# A nanobody against a clostridial Se/S carrier-like protein

The starting design was a nanobody (VHH) seated across helical and strand surfaces of its target, a putative Se/S carrier protein-like domain-containing protein from Clostridia. Every structure and outcome described here was computed, and none was measured.

Target sequence: MAEIYDYYVLFPNHQEGLRLHRKLKEAQVKCSISPTPREASSFCGISLLVSEENVAQVEKILAGSNIKTGGIVRIQRKTAVWNKTC

Starting nanobody: EVQLVESGGGVVQPGGSLRLSCAASGFTGEIRYMYWYRQAAGIERELIARISDSGSTYYVDSVKGRFTISRDNSENTMYLQMNSLRAEDTGLYYCAALILNSDTNRLRFYWGQGTLVTVSS

The predicted pose of the binder on its target:
């Protein structure tokens, strides 16, 4: 059975999410702003959707910055439920 | 506690070979990717090779044909075979791993301590 997973970078607040989004765009790392899945409801309602293969580049960019994140979570696409906006 | 322990670094003459190892322990879940990074003096760490849990590999152009990444799933160990070494290959070599905790669905990126490779006459 083919299962599809999405990968989300989580944030403590909207500002940190926008800061990382800008840096990823500048580095040409494919990402999109996404509502945070409810499985991660303790974080800001804005997250970044990234591919698993790009996580290493995301981590490299984070290591060179002071941007705070809540880590990266894997969510099966058919079970995703959207979180509240922070 | 997750540990990545590199070994196999040393001093070698140009044209020589080294084999680096990275042993992973203390994790729960699945190692999705393992990586080798290289850091030369005054330069940011750069990815040089990656291997997935299915065995798919990636190499940067500067090492293609000279370096081979592999992994032994039974021992949770990754290797980097480095042939035809050049002076510009000198640097600190880091193992890294992306590990999925299947209980929480959280991915975490972990670094090793690094092993020094010096290519000089």
């Amino acid at each position: 059975m083919a299962e599809i997973y999405d990968y989300y970078v989580l944030f403590p607040n909207h500002q940190e999410g926008l800061r990382l989004h800008r840096k990823l765009k500048e580095a040409q790392v494919k990402c999109s702003i996404s509502p945070t899945p409810r499985e991660a409801s303790s974080f800001c309602g804005i997250s970044l959707l990234v591919s698993e293969e790009n996580v290493a580049q995301v981590e490299k960019i984070l290591a060179g910055s002071n941007i705070k994140t809540g880590g990266i979570v894997r969510i099966q696409r058919k079970t995703a439920v959207w979180n509240k906006t922070c | 506690e997750v540990q990545l322990v590199e070994s196999g670094g040393g001093v070698v003459q140009p044209g020589g070979s080294l084999r680096l190892s990275c042993a992973a322990s203390g994790f729960t879940g699945e190692i999705r990717y393992m990586y080798w990074y290289r850091q030369a003096a005054g330069i940011e760490r750069e990815l040089i090779a990656r291997i997935s849990d299915s065995g798919s590999t990636y190499y940067v152009d500067s090492v293609k044909g000279r370096f081979t990444i592999s992994r032994d799933n039974s021992e949770n160990t990754m290797y980097l075979q480095m042939n035809s070494l050049r002076a510009e290959d000198t640097g600190l070599y880091y193992c890294a791993a992306l590990i999925l905790n299947s209980d929480t669905n959280r991915l975490r990126f972990y670094w090793g301590q690094g092993t020094l490779v010096t290519v000089s006459s």

Residues are numbered sequentially along each chain, without an antibody numbering scheme. The binder's CDR3 loop ran beside a target strand, with binder N105 and L107 making backbone-to-backbone hydrogen bonds to target R74 and I72, respectively. Binder R106 lay against target V73, and binder L100 against target R74.

On the helical side, binder L98 met target V55, binder Y35 met target A56, and binder F109 covered target A56 and E59. The CDR1 residues R32 and Y33 both touched target E52, the arginine through a salt bridge. Each trial began from the best design so far, called the working design.

## CDR3 along the target strand

Trial 1, R106->Q, ranked far lower than the starting design. The arginine had rested on target V73 and donated a hydrogen bond to the backbone of target G70. Glutamine can also donate hydrogen bonds, but it is shorter and may have lacked the reach. The variant had no reliably predicted placement.

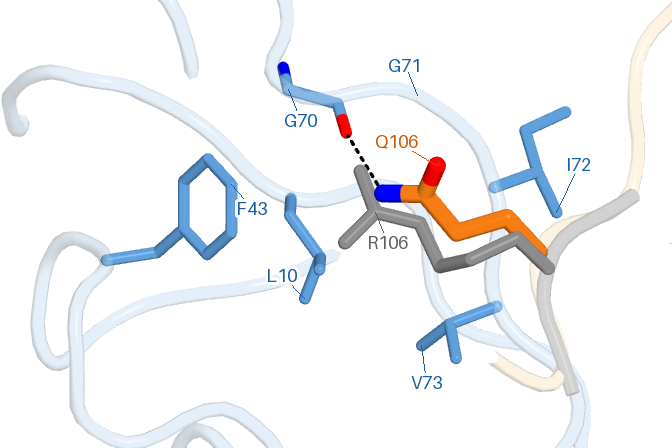
R106->Q is shown near target G70 and V73, with the old side chain in gray, the new one in orange and target residues in blue. Only one of the repeated predictions is pictured each time, with dashes for its possible hydrogen bonds; the text goes by what most predictions agree on, which may be fewer bonds.

In trial 2, R106->N also ranked far lower. Asparagine carries the same amide as glutamine on a still shorter stem, and the binding arrangement was again uncertain. Together, these trials suggested that a modest polar side chain could not stand in for arginine beside target G70 and V73.

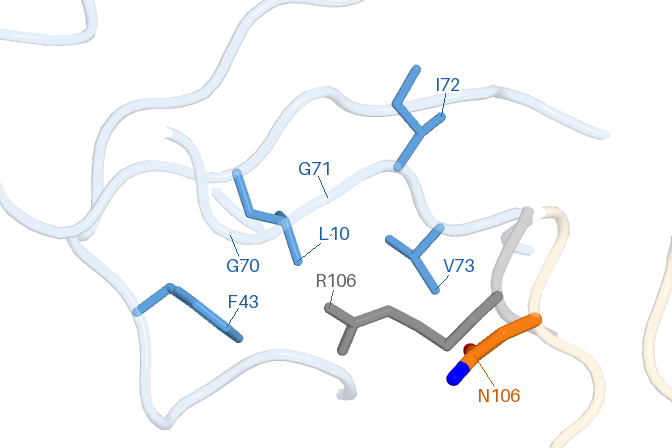
R106->N is overlaid on the earlier pose beside target G70, G71 and V73.

Trial 3 combined Y33->R + L107->Y and ranked far lower. Binder Y33 had touched target E52, while binder L107 had nestled among target Y7, I72 and R74. An arginine near a glutamate might seem attractive, yet no dependable complex emerged. The tyrosine may have crowded the leucine's site, although the effects of the two replacements could not be separated.

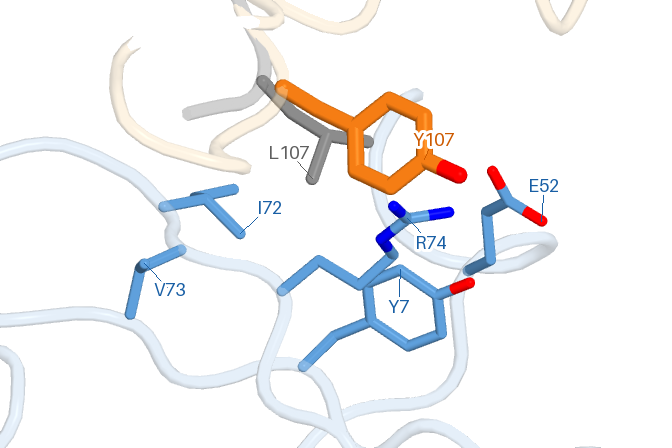
L107->Y is overlaid on the earlier pose among target Y7, I72 and R74.

With N105->V, trial 4 ranked far lower. Besides pairing through its backbone, the asparagine had lain against target R74 and made a further hydrogen bond to it. Valine has no side-chain group capable of hydrogen bonding, a plausible reason why the variant could not be placed with confidence.

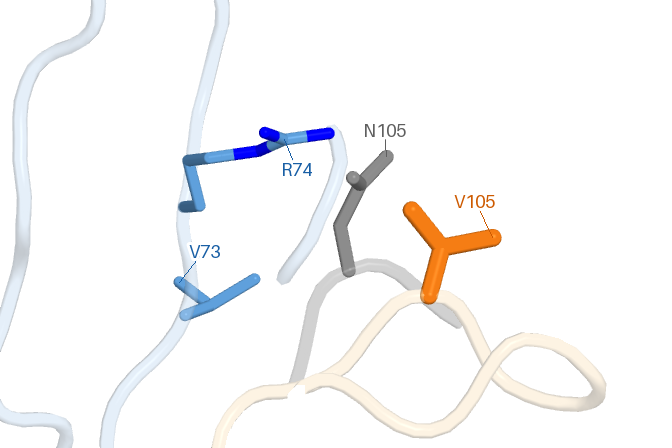
N105->V is superimposed on the earlier pose next to target V73 and R74.

Trial 5 introduced R106->Y and ranked higher, making this variant the working design. The tyrosine kept the contact with target V73 and spread onto target L10 and G71. The hydrogen bond to target G70 disappeared, as did the packing of binder L107 against target R74.

A broad ring can cover aliphatic side chains and lie close to the backbone at a glycine, and that coverage probably outweighed the losses. Since both amides had ranked far lower, the position appeared to value reach and packing surface more than hydrogen bonding or positive charge.

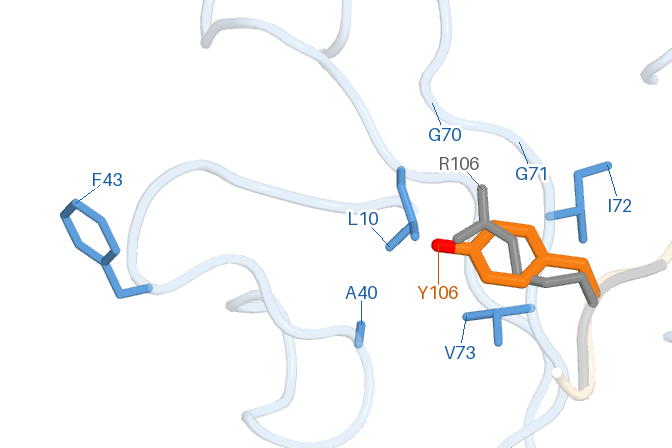
R106->Y is shown with target L10, G70, G71 and V73.

## CDR1 and the strand-facing residues

The pair R32->L + Y106->I, in trial 6, ranked far lower than the new working design. Leucine could not reproduce the salt bridge from binder R32 to target E52, and isoleucine lacked the flat ring that had covered target L10, G71 and V73. Either loss might have mattered. The prediction left the binder's position unresolved and gave no basis for choosing between them.

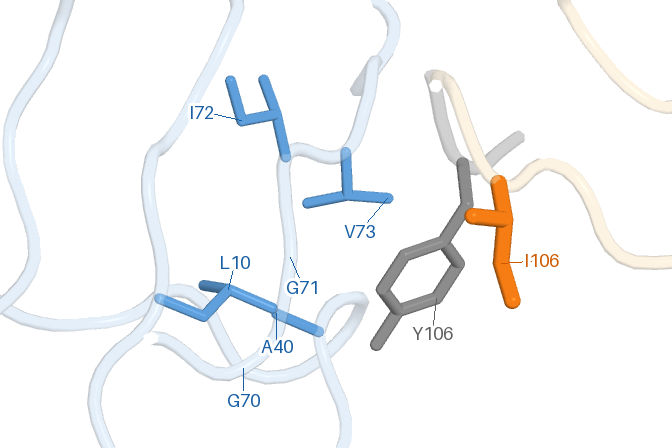
Y106->I is laid onto the earlier pose near target L10, G71 and V73.

Trial 7, Y33->A + N105->S + F109->Y, likewise ranked far lower. Alanine removed a ring that by now touched target E52 and E53, serine shortened the side chain facing target R74, and tyrosine added a hydroxyl near target A56 and E59. With several regions altered and no trustworthy geometry to inspect, the drop could not be assigned to one replacement.

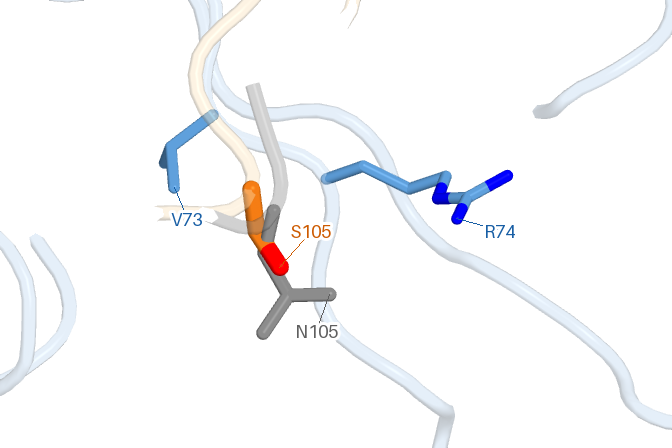
N105->S is shown beside target V73 and R74.

In trial 8, Y106->H + L107->F ranked far lower. Histidine offered a smaller, more polar ring to target L10, G71 and V73, while phenylalanine brought extra bulk to the leucine's place against target Y7 and I72. The new contacts could not be established. One possibility was that poor side-chain fit disturbed the backbone pairing with target I72.

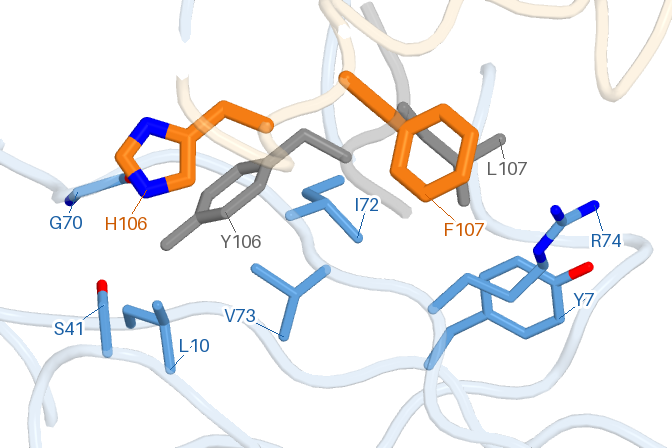
Y106->H + L107->F is shown with target Y7, L10, I72 and V73.

## Packing at target R74 and on the helix

Trial 9 made the single replacement L100->I, which ranked lower. Isoleucine touched target R74, as leucine had. Elsewhere, binder L107 gained contacts with target V55, V73 and R74, and binder R32 was no longer close to the like charge of target R74. These changes looked favorable and did not explain the result, a reminder that added contacts need not mean a better design.

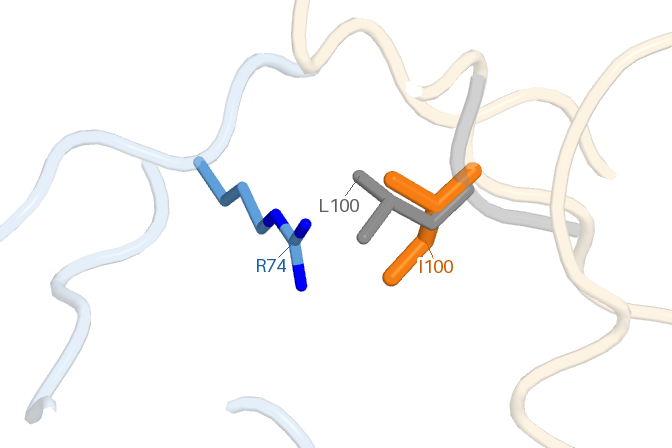
L100->I is shown against target R74.

Y35->F ranked far lower in trial 10. The tyrosine had rested against target A56, and removing only its hydroxyl left the binder without a convincing placement. The hydroxyl therefore seemed to matter, perhaps by supporting the binder's own structure, but the packing contact alone did not reveal why.

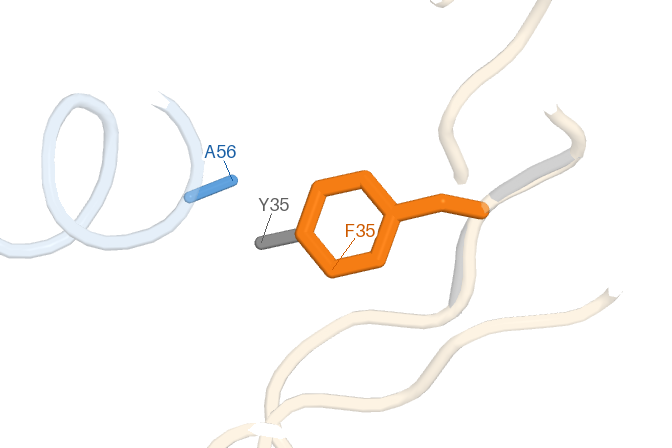
Y35->F is overlaid on the earlier pose beside target A56.

Trial 11 joined L100->I + F109->L and ranked higher, so both replacements entered the working design alongside Y106. Binder I100 still met target R74, and binder L109 covered target A56 and E59 as phenylalanine had. Binder L107 gained packing against target V73 and R74.

Because L100->I alone had ranked lower, the comparison pointed to F109->L as the helpful change, at least in the presence of I100. Its partners were unchanged, so the benefit probably lay in shape: a smaller, more flexible side chain may have settled more comfortably against the helix.

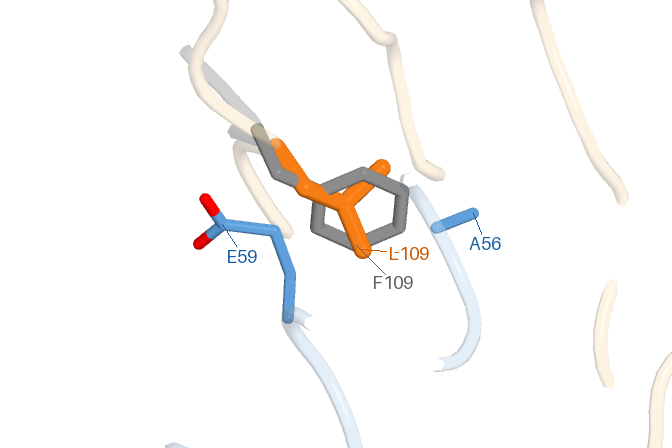
F109->L is shown against target A56 and E59.

## The CDR3 contact surface and its margins

In trial 12, T104->V ranked far lower than this working design. Threonine had only grazed target V73, and valine made no persistent contact with the target, so direct contacts did not account for the drop. The two residues have similar shapes, and the threonine hydroxyl may have helped the loop keep its conformation or remain solvated.

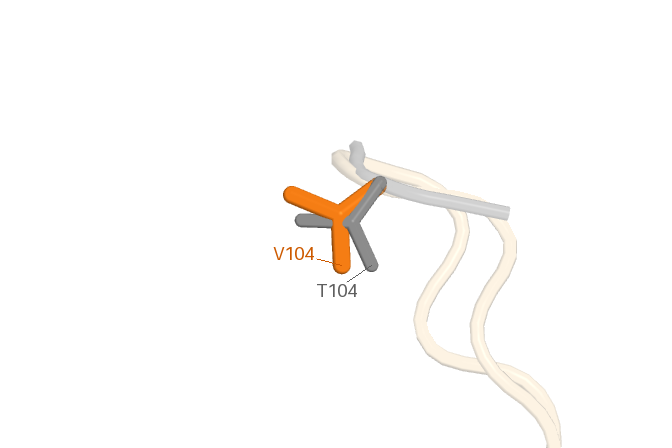
T104->V is shown with no target residue near enough to be drawn.

Trial 13, L107->F + L109->N, ranked far lower. Binder L107 had fitted among target Y7, V73 and R74 while pairing with the backbone of target I72, and binder L109 had covered target A56 and E59. The variant enlarged one leucine's side chain and made the other polar, and its docking was uncertain. Every aromatic replacement at binder position 107 had accompanied a large drop, though none was tested alone.

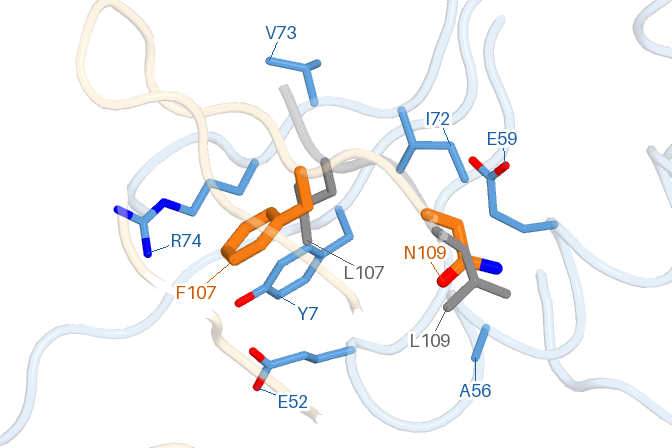
L107->F + L109->N is laid onto the earlier pose near target Y7, A56, E59 and I72.

The combination N105->Q + Y106->A + R108->Y ranked far lower in trial 14. Glutamine lengthened the amide side chain facing target R74, alanine removed the ring lying across target L10, G71, I72 and V73, and tyrosine replaced an arginine that only brushed target E59. No clear binding arrangement was predicted. Loss of the ring was a plausible cause, but the other replacements could have contributed.

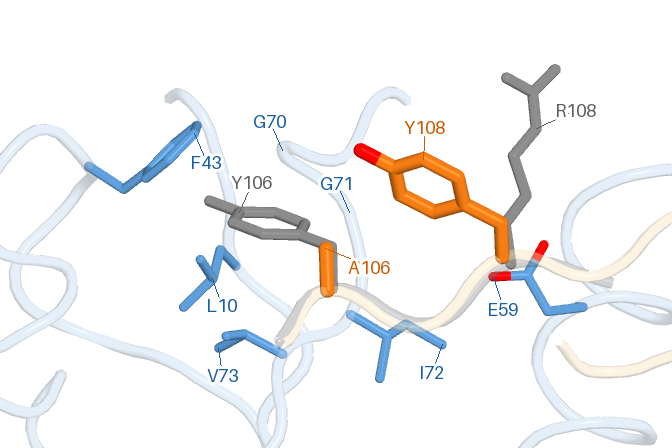
Y106->A + R108->Y is overlaid on the earlier pose with target L10, E59, G71 and V73.

Trial 15 applied R32->K + L98->I + L109->Y and ranked far lower. Lysine preserved the positive charge that had paired with target E52, and isoleucine preserved the aliphatic character beside target V55. Tyrosine returned a ring to the position facing target A56 and E59. The result was consistent with a preference for leucine there, although an unreliable pose and simultaneous changes left the cause open.

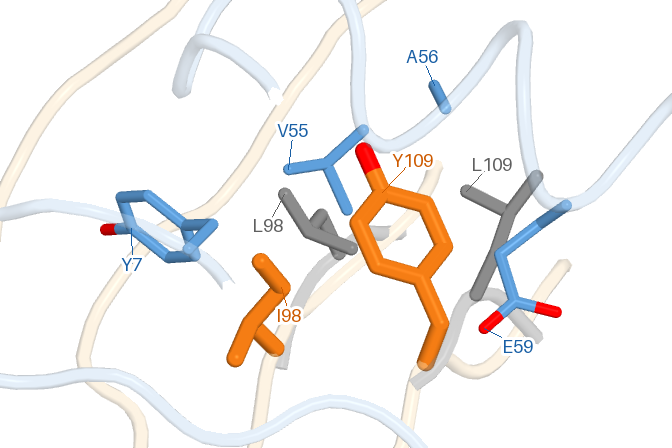
L98->I + L109->Y is shown near target V55, A56 and E59.

With I100->P, trial 16 ranked far lower. The isoleucine had leaned on target R74, whereas the proline variant found no well-defined position on the target. Proline restricts the backbone and removes its amide hydrogen, so it may have distorted CDR3 as well as changing the local packing.

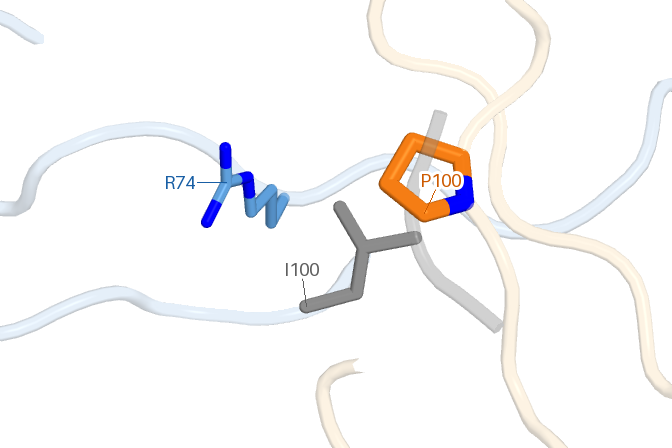
I100->P is shown next to target R74.

## Around the helical face, from target E52 to K60

Trial 17, R32->S + D53->R + L98->I, ranked higher, and all three replacements passed into the working design. Binder S32 made a hydrogen bond to target E52 in place of the salt bridge. Binder I98 kept the contact with target V55 and also reached target A56. Binder position 53, in CDR2, had no lasting target contact as either aspartate or arginine.

The interface also adjusted elsewhere. Binder E30 formed a salt bridge with target R74, binder Y33 gained contact with target E53, and the backbone of binder L109 hydrogen-bonded to target E59. A backbone hydrogen bond between binder R45 and target K60 was lost. Removing the long, charged side chain at binder position 32 may have helped CDR1 approach target R74, but no replacement was isolated, and the gain belonged to the set.

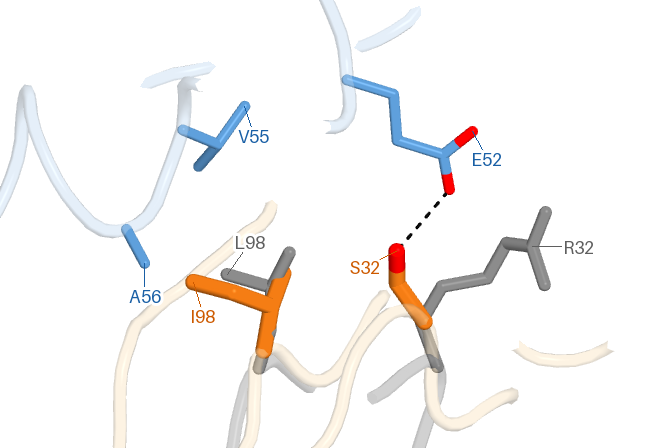
R32->S + L98->I is shown with target E52, V55 and A56.

In trial 18, I100->L + L109->F ranked far lower than the updated working design. It restored the starting residues at positions that faced target R74 and target A56 and E59, and the complex could no longer be modelled with confidence. The ring may have interfered with the backbone hydrogen bond to target E59. Residues tolerated in the starting design were evidently a poor pair in these new surroundings.

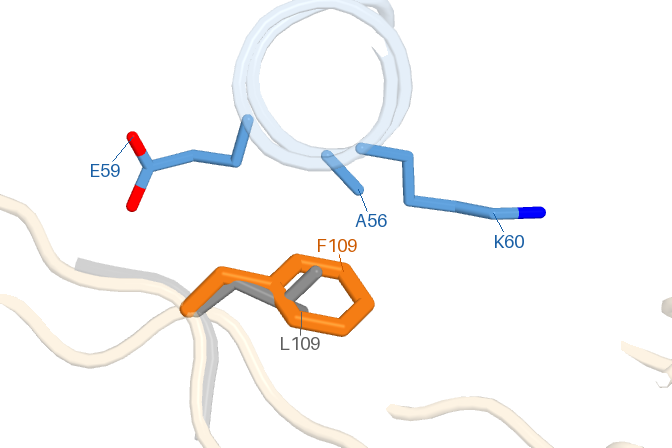
L109->F is superimposed on the earlier pose beside target A56, E59 and K60.

Trial 19, S32->V + L109->F, also ranked far lower. Valine lacked the hydroxyl with which serine could hydrogen-bond to target E52, and phenylalanine again replaced the leucine against target A56 and E59. The binder's placement was uncertain. The replacement shared with trial 18 strengthened the case against a ring at binder position 109, without excluding a cost from the valine.

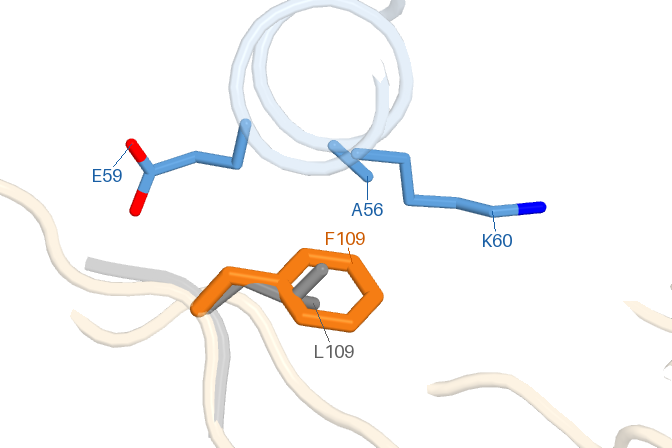
L109->F is laid onto the earlier pose near target A56, E59 and K60.

## The interface as a whole

The best design was the one from trial 17, which ranked far higher than the start and had a confidently predicted interface. It carried R32->S + D53->R + L98->I + L100->I + R106->Y + F109->L.

Final nanobody: EVQLVESGGGVVQPGGSLRLSCAASGFTGEISYMYWYRQAAGIERELIARISRSGSTYYVDSVKGRFTISRDNSENTMYLQMNSLRAEDTGLYYCAAIIINSDTNYLRLYWGQGTLVTVSS

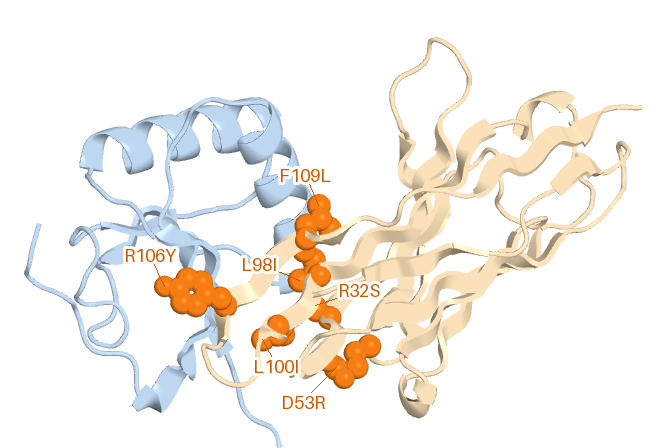
The final complex is shown with the target in pale blue, the binder in pale orange and the side chains that differ from the start as orange spheres.

Along the target strand, the predictions favored a CDR3 that paired its backbone with target I72 and R74 and supported that pairing with well-fitted side chains. This meant asparagine at binder position 105 to hydrogen-bond with target R74, tyrosine at 106 to cover target L10, G71 and V73, and leucine at 107 to sit among target Y7, V55, V73 and R74. Target R74 also received aliphatic packing from binder I100 and an opposite charge from binder E30.

On the helix, the predictions favored compact aliphatic side chains, most clearly leucine at binder position 109 against target A56 and E59. Binder I98 against target V55 and A56, and the small, polar S32 facing target E52, were supported only as a set with binder R53. Aromatic residues completed the surface: binder Y33 on target E52 and E53, binder Y35 on target A56, and the untested framework residues Y37 and W111 on target K60.

The changes to avoid in the binder, as predicted from single replacements, were short amides at 106, valine at 104 or 105, proline at 100 and loss of the hydroxyl at 35. Isoleucine at 100 was favored only in company with leucine at 109. Rings at 107, or returned to 109, also looked unfavorable, though that evidence came from combined replacements. In these models, the target favored a broad ring at binder position 106 and leucines at 107 and 109.